Side-chain replacements in a nanobody directed at a bacterial phosphoesterase

The target is a phosphoesterase, or possibly one domain of it, from a Planctomycetota bacterium.

Target sequence: MGQIIGVLSDSHGRWQRTRAAITALASRGATRFVHLGDVGSEQVLDMFAGLEATVVFGNCDDEKPLHRYADFLGIEIKHPVGVVKCGDKRIGVTHGHLPEAIDFLLGEHVDYLLSGHSHEAHDQRVGSTRCMNPGALDRARRFTVLLLEPETGAAEWIEVDECDAL

Starting nanobody (VHH) sequence: QVQLVESGGGLVQAGGSLRLSCAASGRTRGINAMGWFRQAPGKEREFVAVVNSFSDYTDYAHSVKGRFTISRDNAKNTVYLQMNSLKPEDTAVYYCAVSYVGSDYGDFDYWGQGTQVTVSS

The predicted pose of the binder on its target:
Amino acid sequence: MGQIIGVLSDSHGRWQRTRAAITALASRGATRFVHLGDVGSEQVLDMFAGLEATVVFGNCDDEKPLHRYADFLGIEIKHPVGVVKCGDKRIGVTHGHLPEAIDFLLGEHVDYLLSGHSHEAHDQRVGSTRCMNPGALDRARRFTVLLLEPETGAAEWIEVDECDAL
Amino acid sequence: QVQLVESGGGLVQAGGSLRLSCAASGRTRGINAMGWFRQAPGKEREFVAVVNSFSDYTDYAHSVKGRFTISRDNAKNTVYLQMNSLKPEDTAVYYCAVSYVGSDYGDFDYWGQGTQVTVSS
Repeated sequence: MGQIIGVLSDSHGRWQRTRAAITALASRGATRFVHLGDVGSEQVLDMFAGLEATVVFGNCDDEKPLHRYADFLGIEIKHPVGVVKCGDKRIGVTHGHLPEAIDFLLGEHVDYLLSGHSHEAHDQRVGSTRCMNPGALDRARRFTVLLLEPETGAAEWIEVDECDAL
Repeated sequence: QVQLVESGGGLVQAGGSLRLSCAASGRTRGINAMGWFRQAPGKEREFVAVVNSFSDYTDYAHSVKGRFTISRDNAKNTVYLQMNSLKPEDTAVYYCAVSYVGSDYGDFDYWGQGTQVTVSS
């Protein structure tokens, strides 16, 4: 069974855009979500309440309050580096600001390494690992998220228009 | 497999200080966090402090904030707990624990044998 994962990053407090992104990903079949950090606020975390979601925090996050709030909401935290399994695939997750976390995941030969931080979507193979960035939901030319089916490698970047002005 | 060896416990007067150490050896690759827990007689084991291996993130139980400081020496695979302003209520066996990358946040996979801390009034 091929689960489809919605991958988001770098919301920087933009909770309305984050909600729109989740809706877009869910409408396309995502049943599990990963936020790669720079969440920016508790309101962004609220958008994941009740969903099967994993969060990693970024360099701009006020980690202690956000960790506590995510834990209160029951959101899975894999911080600052983690490995998530989807079928037989191992998915390394980290925000991208800690070189030692990147090096660790590459050394583990994970099938995917998901990171954010740069606000630039990318998809590049490094050795046996597919390194991907979903783009950002703030401070970017285009706001994008990633729809990924890890078992097949099918991937689509979804542009997210903010439905609300603010 | 990882081996965890705690040290630095002992008897101290209220208001005093102790520094606990926990040295990790064996399977040390992939340690994501090292932490301290404690168990007083007749009570459940409780969280004390944690530090991350990849970043400077730390967290503390409410009862020890401002008095205890956790730190690490990555070169020695060692975590420390500086305990200041000790109270009789801090009397417990203190356990070192490690969590690996891949475990759920807050879950600790392996535990040391513990070191006794006794604070006399």

The site comprises a loop and adjoining strand of the target (I77 to V83), a helical stretch from E63 to D71, and a second helix from E100 to E108 with the nearby loop residue L98. Both chains are numbered sequentially, with no antibody numbering scheme. All structures and binding effects described here are computed, not observed. Each variant is compared with the template, the best design up to that point, and every replacement is in the binder.

1. N32D/F54E alters two residues of the starting design. N32 in CDR1 hydrogen-bonds to the backbone of target H79, and F54 in CDR2 lies against target P80, V81, E100, A101 and F104. Relative to the template, the pair greatly weakens the predicted association and is discarded. No reliable binding mode emerges. A carboxylate is probably ill suited to this largely nonpolar patch beside E100, although either replacement could be responsible.

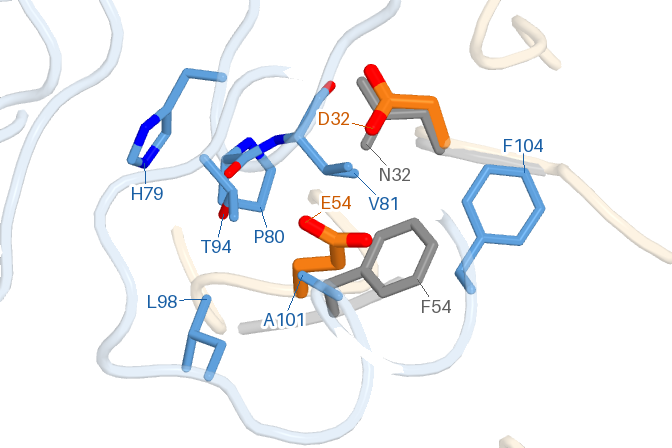
N32D/F54E, overlaid on the earlier design's pose near target H79, P80, V81 and F104, with old side chains gray, new ones orange and target residues blue. These views use one predicted model apiece and draw its polar contacts as dashes; the text goes by what most predictions agree on, which may be fewer bonds.

2. D104F replaces a CDR3 aspartate that forms a salt bridge with target K78 but sits near the like charge of target E76. Assuming the binder acquires it, the complex is expected to be about as stable as before, so the template stays. The ring rests against both E76 and K78, and small contacts appear elsewhere. Losing an attraction and a repulsion together may leave little net change.

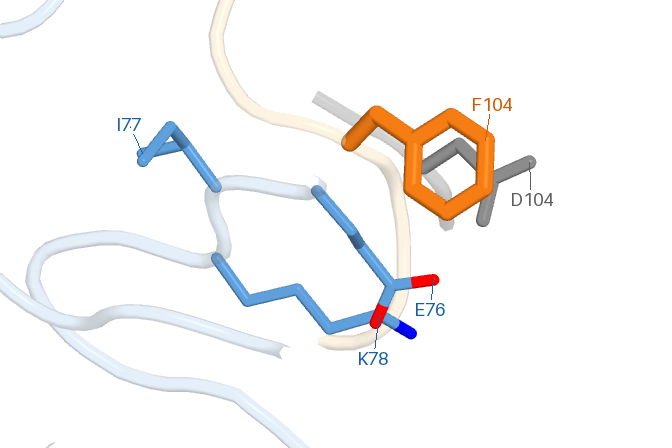
D104F beside target E76, I77 and K78.

3. N32F/D104Y puts aromatic rings in place of the asparagine bonded to the target H79 backbone and the aspartate paired with target K78. In this variant, predicted recognition is far poorer, and the template is retained. The binder cannot be placed with confidence. Since position 104 tolerates phenylalanine, suspicion falls on N32F, which adds bulk and removes a hydrogen-bonding group.

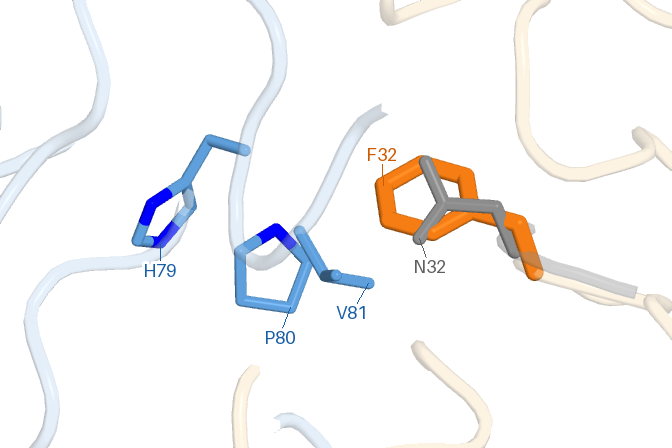
N32F near target H79, P80 and V81.

4. G102D/G106F gives side chains to two CDR3 glycines. G102 hydrogen-bonds through its backbone to target K78, while G106 has no persistent contact. For this entry, predicted binding improves, and the variant becomes the template. D102 keeps the backbone bond, and F106 settles against target H67, D71 and I77. Binder N32, V101 and D104 gain hydrogen bonds to the target backbone, while R29 loses one. The newly covered surface under F106 is a plausible cause, but replacing either glycine could also stiffen the loop.

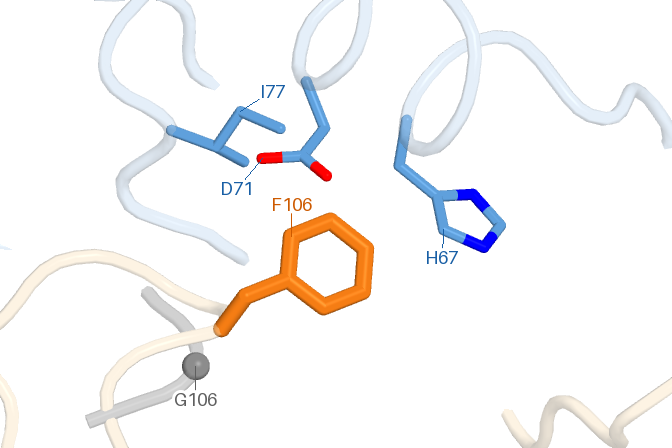
G106F with target H67, D71 and I77.

5. N52M/F54L changes two CDR2 residues: N52, which rests on target P80, and F54, which covers the patch from P80 and V81 to target F104. The modelled grip on the target loosens greatly, and the variant is set aside. No dependable arrangement of the complex is found. Both new side chains are hydrophobic, which suggests that nonpolar character alone is not enough here.

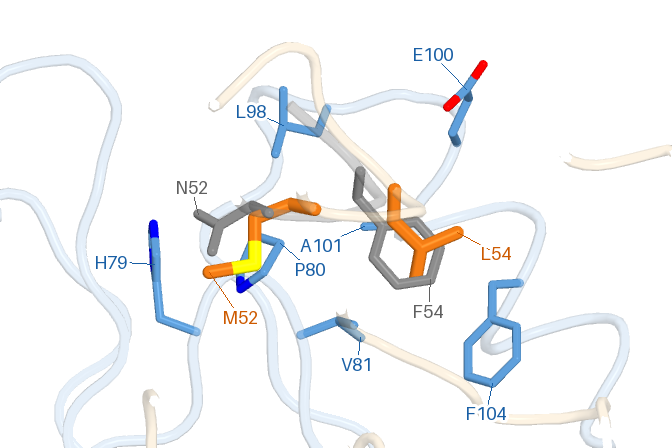
N52M/F54L near target P80, V81, A101 and F104.

6. F54I/Y105M replaces the same phenylalanine along with a CDR3 tyrosine that lies against target H67, I77 and H79 and shares a backbone hydrogen bond with I77. Frankly, the variant looks like a large step backward in predicted binding, and it is not kept. Its position on the target is uncertain. Two broad rings are lost at once, so the cost cannot be divided between them.

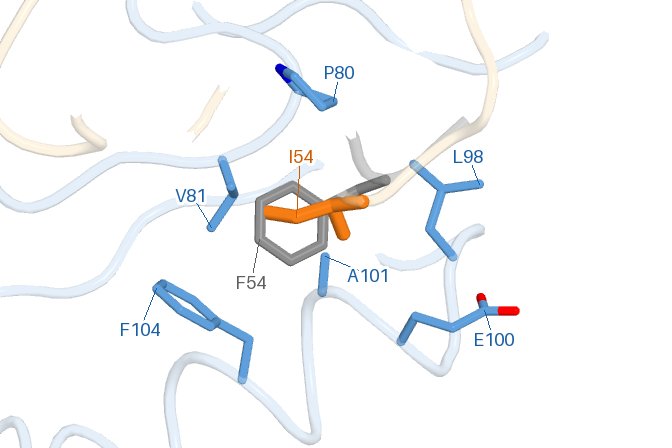
F54I near target P80, V81, A101 and F104.

7. A33N/Y57N alters A33 in CDR1 and Y57 in CDR2. Neither has a steady contact in the template, although Y57 touches target E63, K64 and H67 in the starting design. Relative to the template, the pair strengthens the predicted association, and both replacements are carried forward. N57 hydrogen-bonds to target E63, N33 makes no lasting contact, and N32 loses its bond to the target V81 backbone. A short amide may suit the acidic E63 better than an idle ring, though an indirect contribution from N33 remains possible.

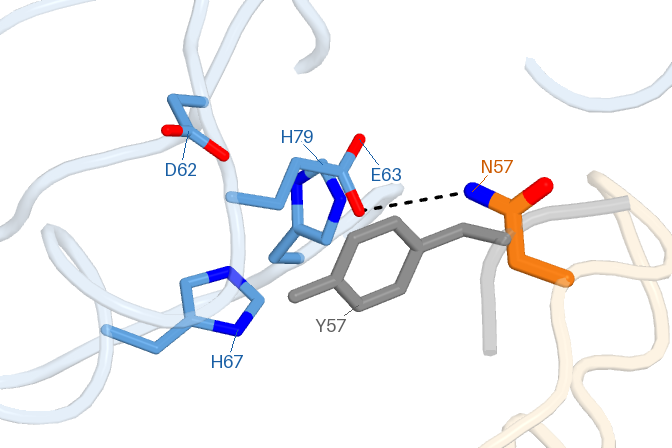
Y57N near target D62, E63 and H67.

8. N32L/D59R removes the amide bonded to the target H79 backbone and reverses the charge of a CDR2 aspartate that touches target K64 and forms a salt bridge with it. With these replacements, the complex is expected to be much less stable, and the template stands. L32 only grazes target H79 and P80, R59 touches K64 without the salt bridge, and CDR3 loses hydrogen bonds to target K78 and V83. Leucine's inability to bond to the backbone and the meeting of two positive charges are both plausible causes.

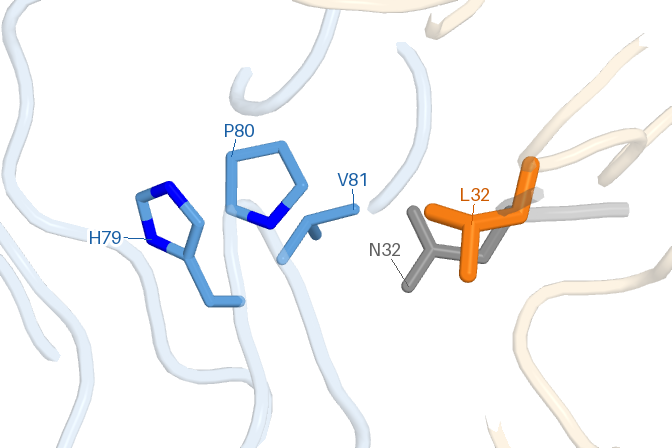
N32L beside target H79, P80 and V81.

9. F54L, now on its own, replaces the ring lying against target P80, V81, E100, A101 and F104. Predicted recognition is far poorer than in the template, which is retained. Again no trustworthy pose results. The patch appears to need the size and flat face of phenylalanine. This replacement could account for the loss in variant 5 by itself, so N52M cannot be judged.

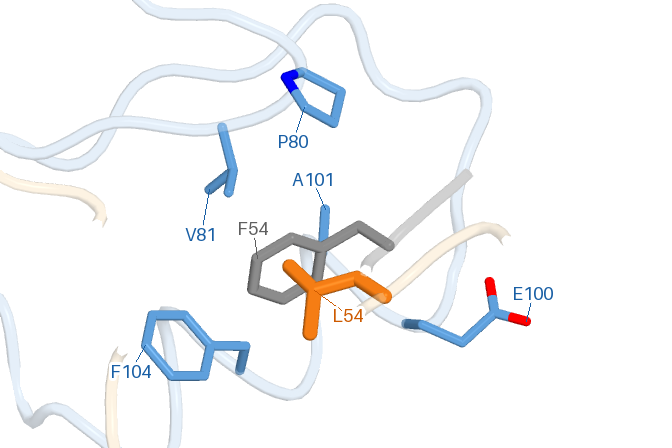
F54L near target P80, V81, E100, A101 and F104.

10. D102N converts a CDR3 carboxylate to an amide at a residue whose only contact is a backbone hydrogen bond to target K78. For this entry, predicted binding improves, giving a new template. N102 hydrogen-bonds to K78 and to the backbone of target V83, and nestles against both residues. Binder V101 now touches target G82 and Y105 bonds to target H67, while V101 and S103 give up backbone bonds. Unlike aspartate, asparagine can donate hydrogen bonds from its side chain, which probably suits the exposed backbone here.

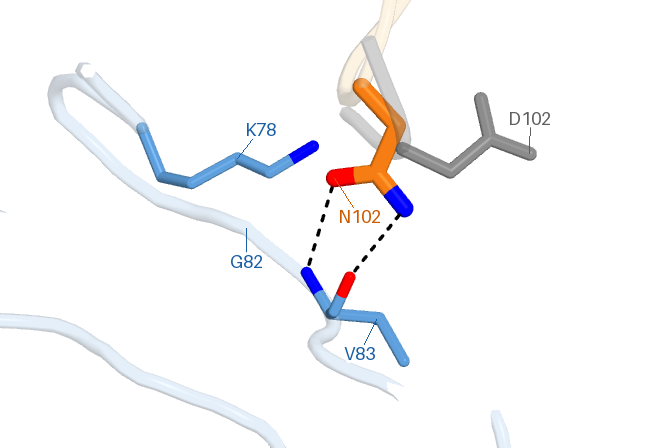
D102N with target K78, G82 and V83.

11. R29I replaces a CDR1 arginine that lies along target F104 and G107, hydrogen-bonds to the F104 backbone and forms a salt bridge with target E108. The computed grip loosens greatly, and the replacement is dropped. I29 keeps only the contact with F104. The reach and positive charge of arginine seem to matter on this helix, and isoleucine supplies neither.

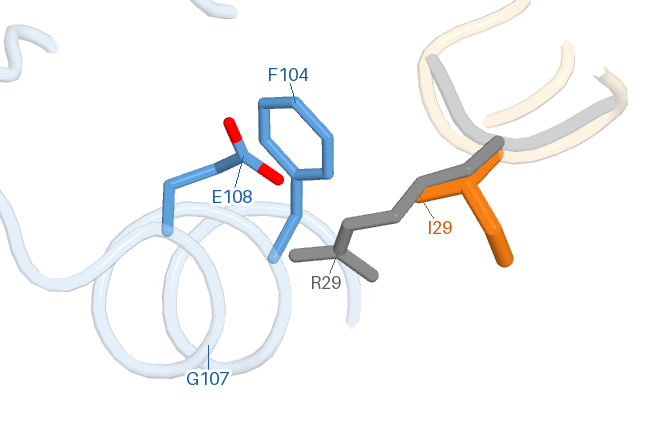
R29I near target F104, G107 and E108.

12. S55M/F106L enlarges a CDR2 serine resting on target L98 and shrinks the CDR3 ring that covers target H67, D71 and I77. On balance, the variant looks like a step backward in predicted binding and is not adopted. M55 extends to target H79 and P80, but L106 touches only H67. Binder N102 also loses its hold on target V83, although S103 and Y105 gain backbone bonds. The CDR3 losses may outweigh the added contacts, but neither replacement is tested alone.

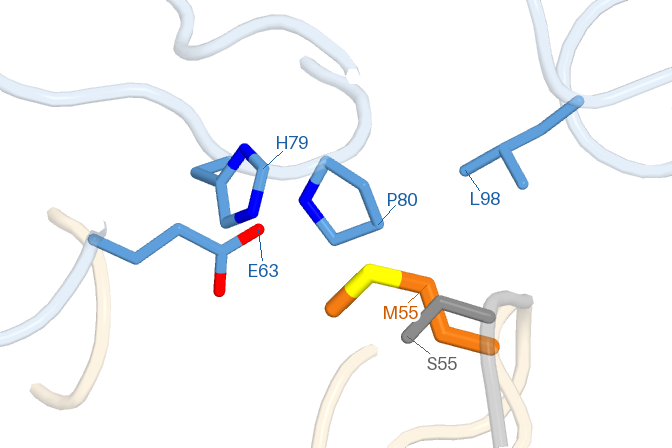
S55M near target E63, H79, P80 and L98.

13. G30A/D59T changes a CDR1 glycine that brushes target F104 and the aspartate paired with target K64. Relative to the template, the pair greatly weakens the predicted association and is discarded. A30 makes fuller contact with F104, while T59 scarcely reaches K64. Withdrawal from the lysine may contribute, as may lost backbone freedom at position 30, but the contacts do not clearly explain so large an effect.

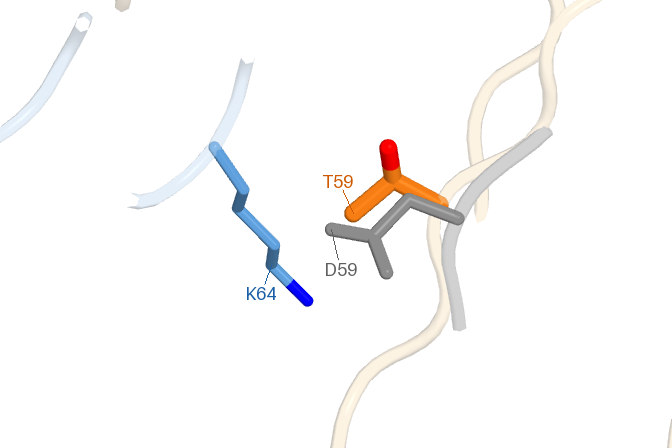
D59T beside target K64.

14. G30D/D59E places acidic residues at the same two positions, next to target F104 and K64 respectively. If the binder acquires both, the complex is expected to be about as stable as before, and the template is unchanged. D30 lies against F104, and E59 touches K64 without a salt bridge. Neither the glycine nor that bridge therefore seems indispensable. Keeping a negative charge near K64 may be what distinguishes this variant from the preceding one.

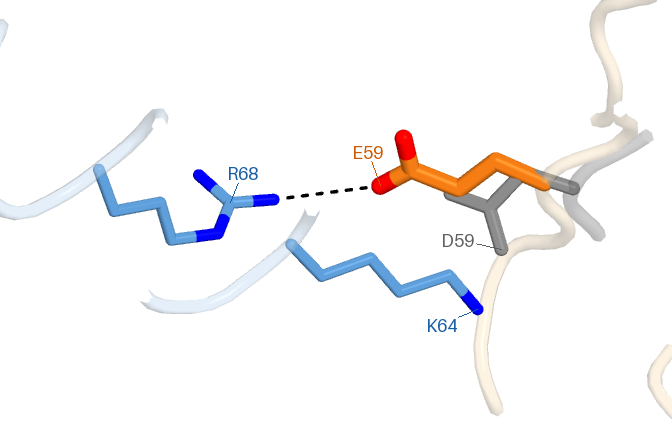
D59E near target K64 and R68.

15. N102E replaces the amide that engages target K78 and V83 with a longer, acidic side chain. In this variant, predicted recognition is poorer, so N102 stays. E102 retains only a backbone bond to K78. Binder N32 and V101 gain contacts, but R29, F54 and Y105 each lose some. Both acids fare worse than asparagine here, suggesting that a hydrogen-bond donor is worth more than a charge complementary to K78.

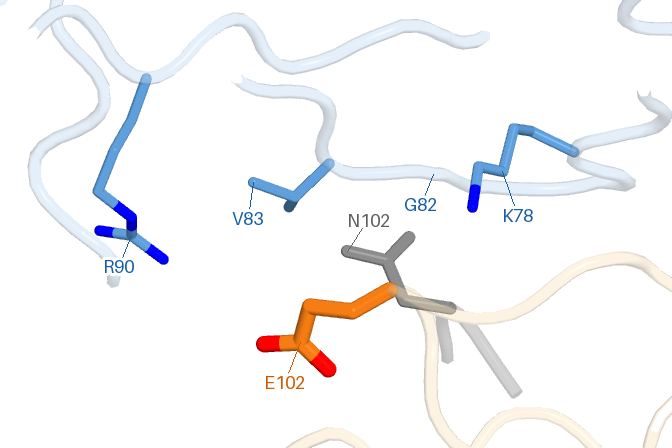
N102E near target K78, G82 and V83.

16. S55G/N57G strips two CDR2 side chains, one resting on target L98 and the other hydrogen-bonded to target E63. For this entry, predicted binding deteriorates sharply, and the template is kept. No well-defined complex is obtained. Besides removing contacts, two nearby glycines may loosen the loop that presents F54.

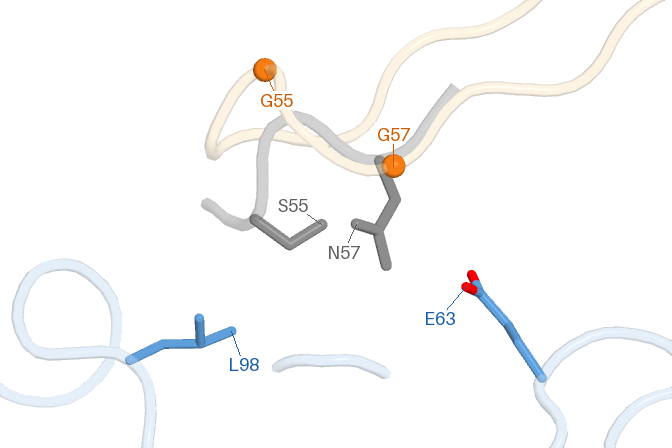
S55G/N57G, overlaid on the earlier design's pose near target E63 and L98.

17. S55D/V101A adds a charge to the residue against target L98 and shortens a CDR3 valine that contacts target V81, G82 and F104. The modelled grip loosens greatly, and the variant is not kept. D55 still touches L98 but approaches the like charge of target E63, while A101 reaches only F104. Binder N102 and Y105 lose hydrogen bonds to target V83 and H67, though S103 gains one to K78. Repulsion and lost nonpolar contact may both contribute.

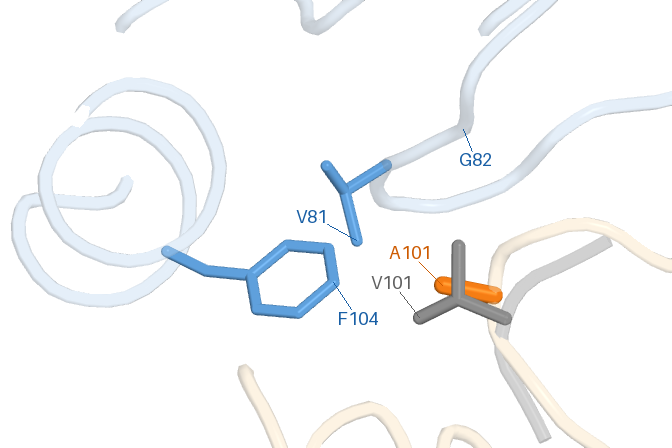
V101A near target V81, G82 and F104.

The best design overall is variant 10, which differs from the start by A33N/Y57N/G102N/G106F. Its predicted binding is far better than that of the starting design, and its interface is modelled with confidence.

Final sequence: QVQLVESGGGLVQAGGSLRLSCAASGRTRGINNMGWFRQAPGKEREFVAVVNSFSDNTDYAHSVKGRFTISRDNAKNTVYLQMNSLKPEDTAVYYCAVSYVNSDYFDFDYWGQGTQVTVSS

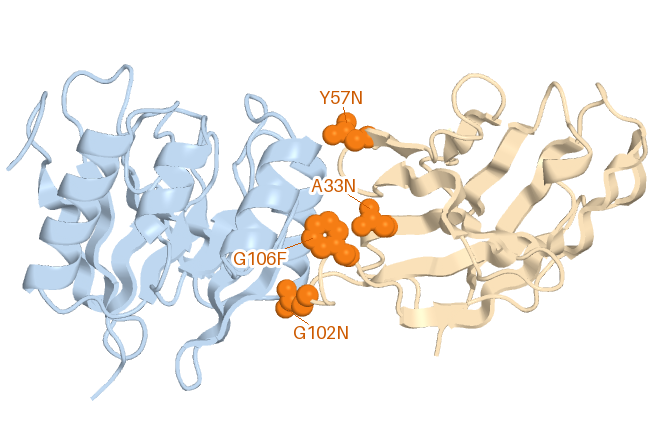
The final complex, with the target pale blue, the binder pale orange and the side chains that differ from the start as orange spheres.

The predictions favor three binder residues on the evidence of single replacements: phenylalanine at 54 over the patch around target P80, V81 and F104; arginine at 29 reaching target E108; and asparagine at 102 between target K78 and V83. With less certainty, since the evidence comes from paired replacements, they favor aromatic rings at 105 and 106 against target H67 and I77, valine at 101 against target V81 and G82, and an acid at 59 near target K64. The same reservation applies to small, neutral polar residues at 32, 55 and 57, facing the target H79 backbone, L98 and E63 respectively. Binder position 104 appears tolerant. The predictions argue against aliphatic or acidic replacements at 54, shortening and neutralizing R29, and an acid at 102, and more tentatively against hydrophobic residues at 32, paired glycines in CDR2 and like charges beside target E63 or K64.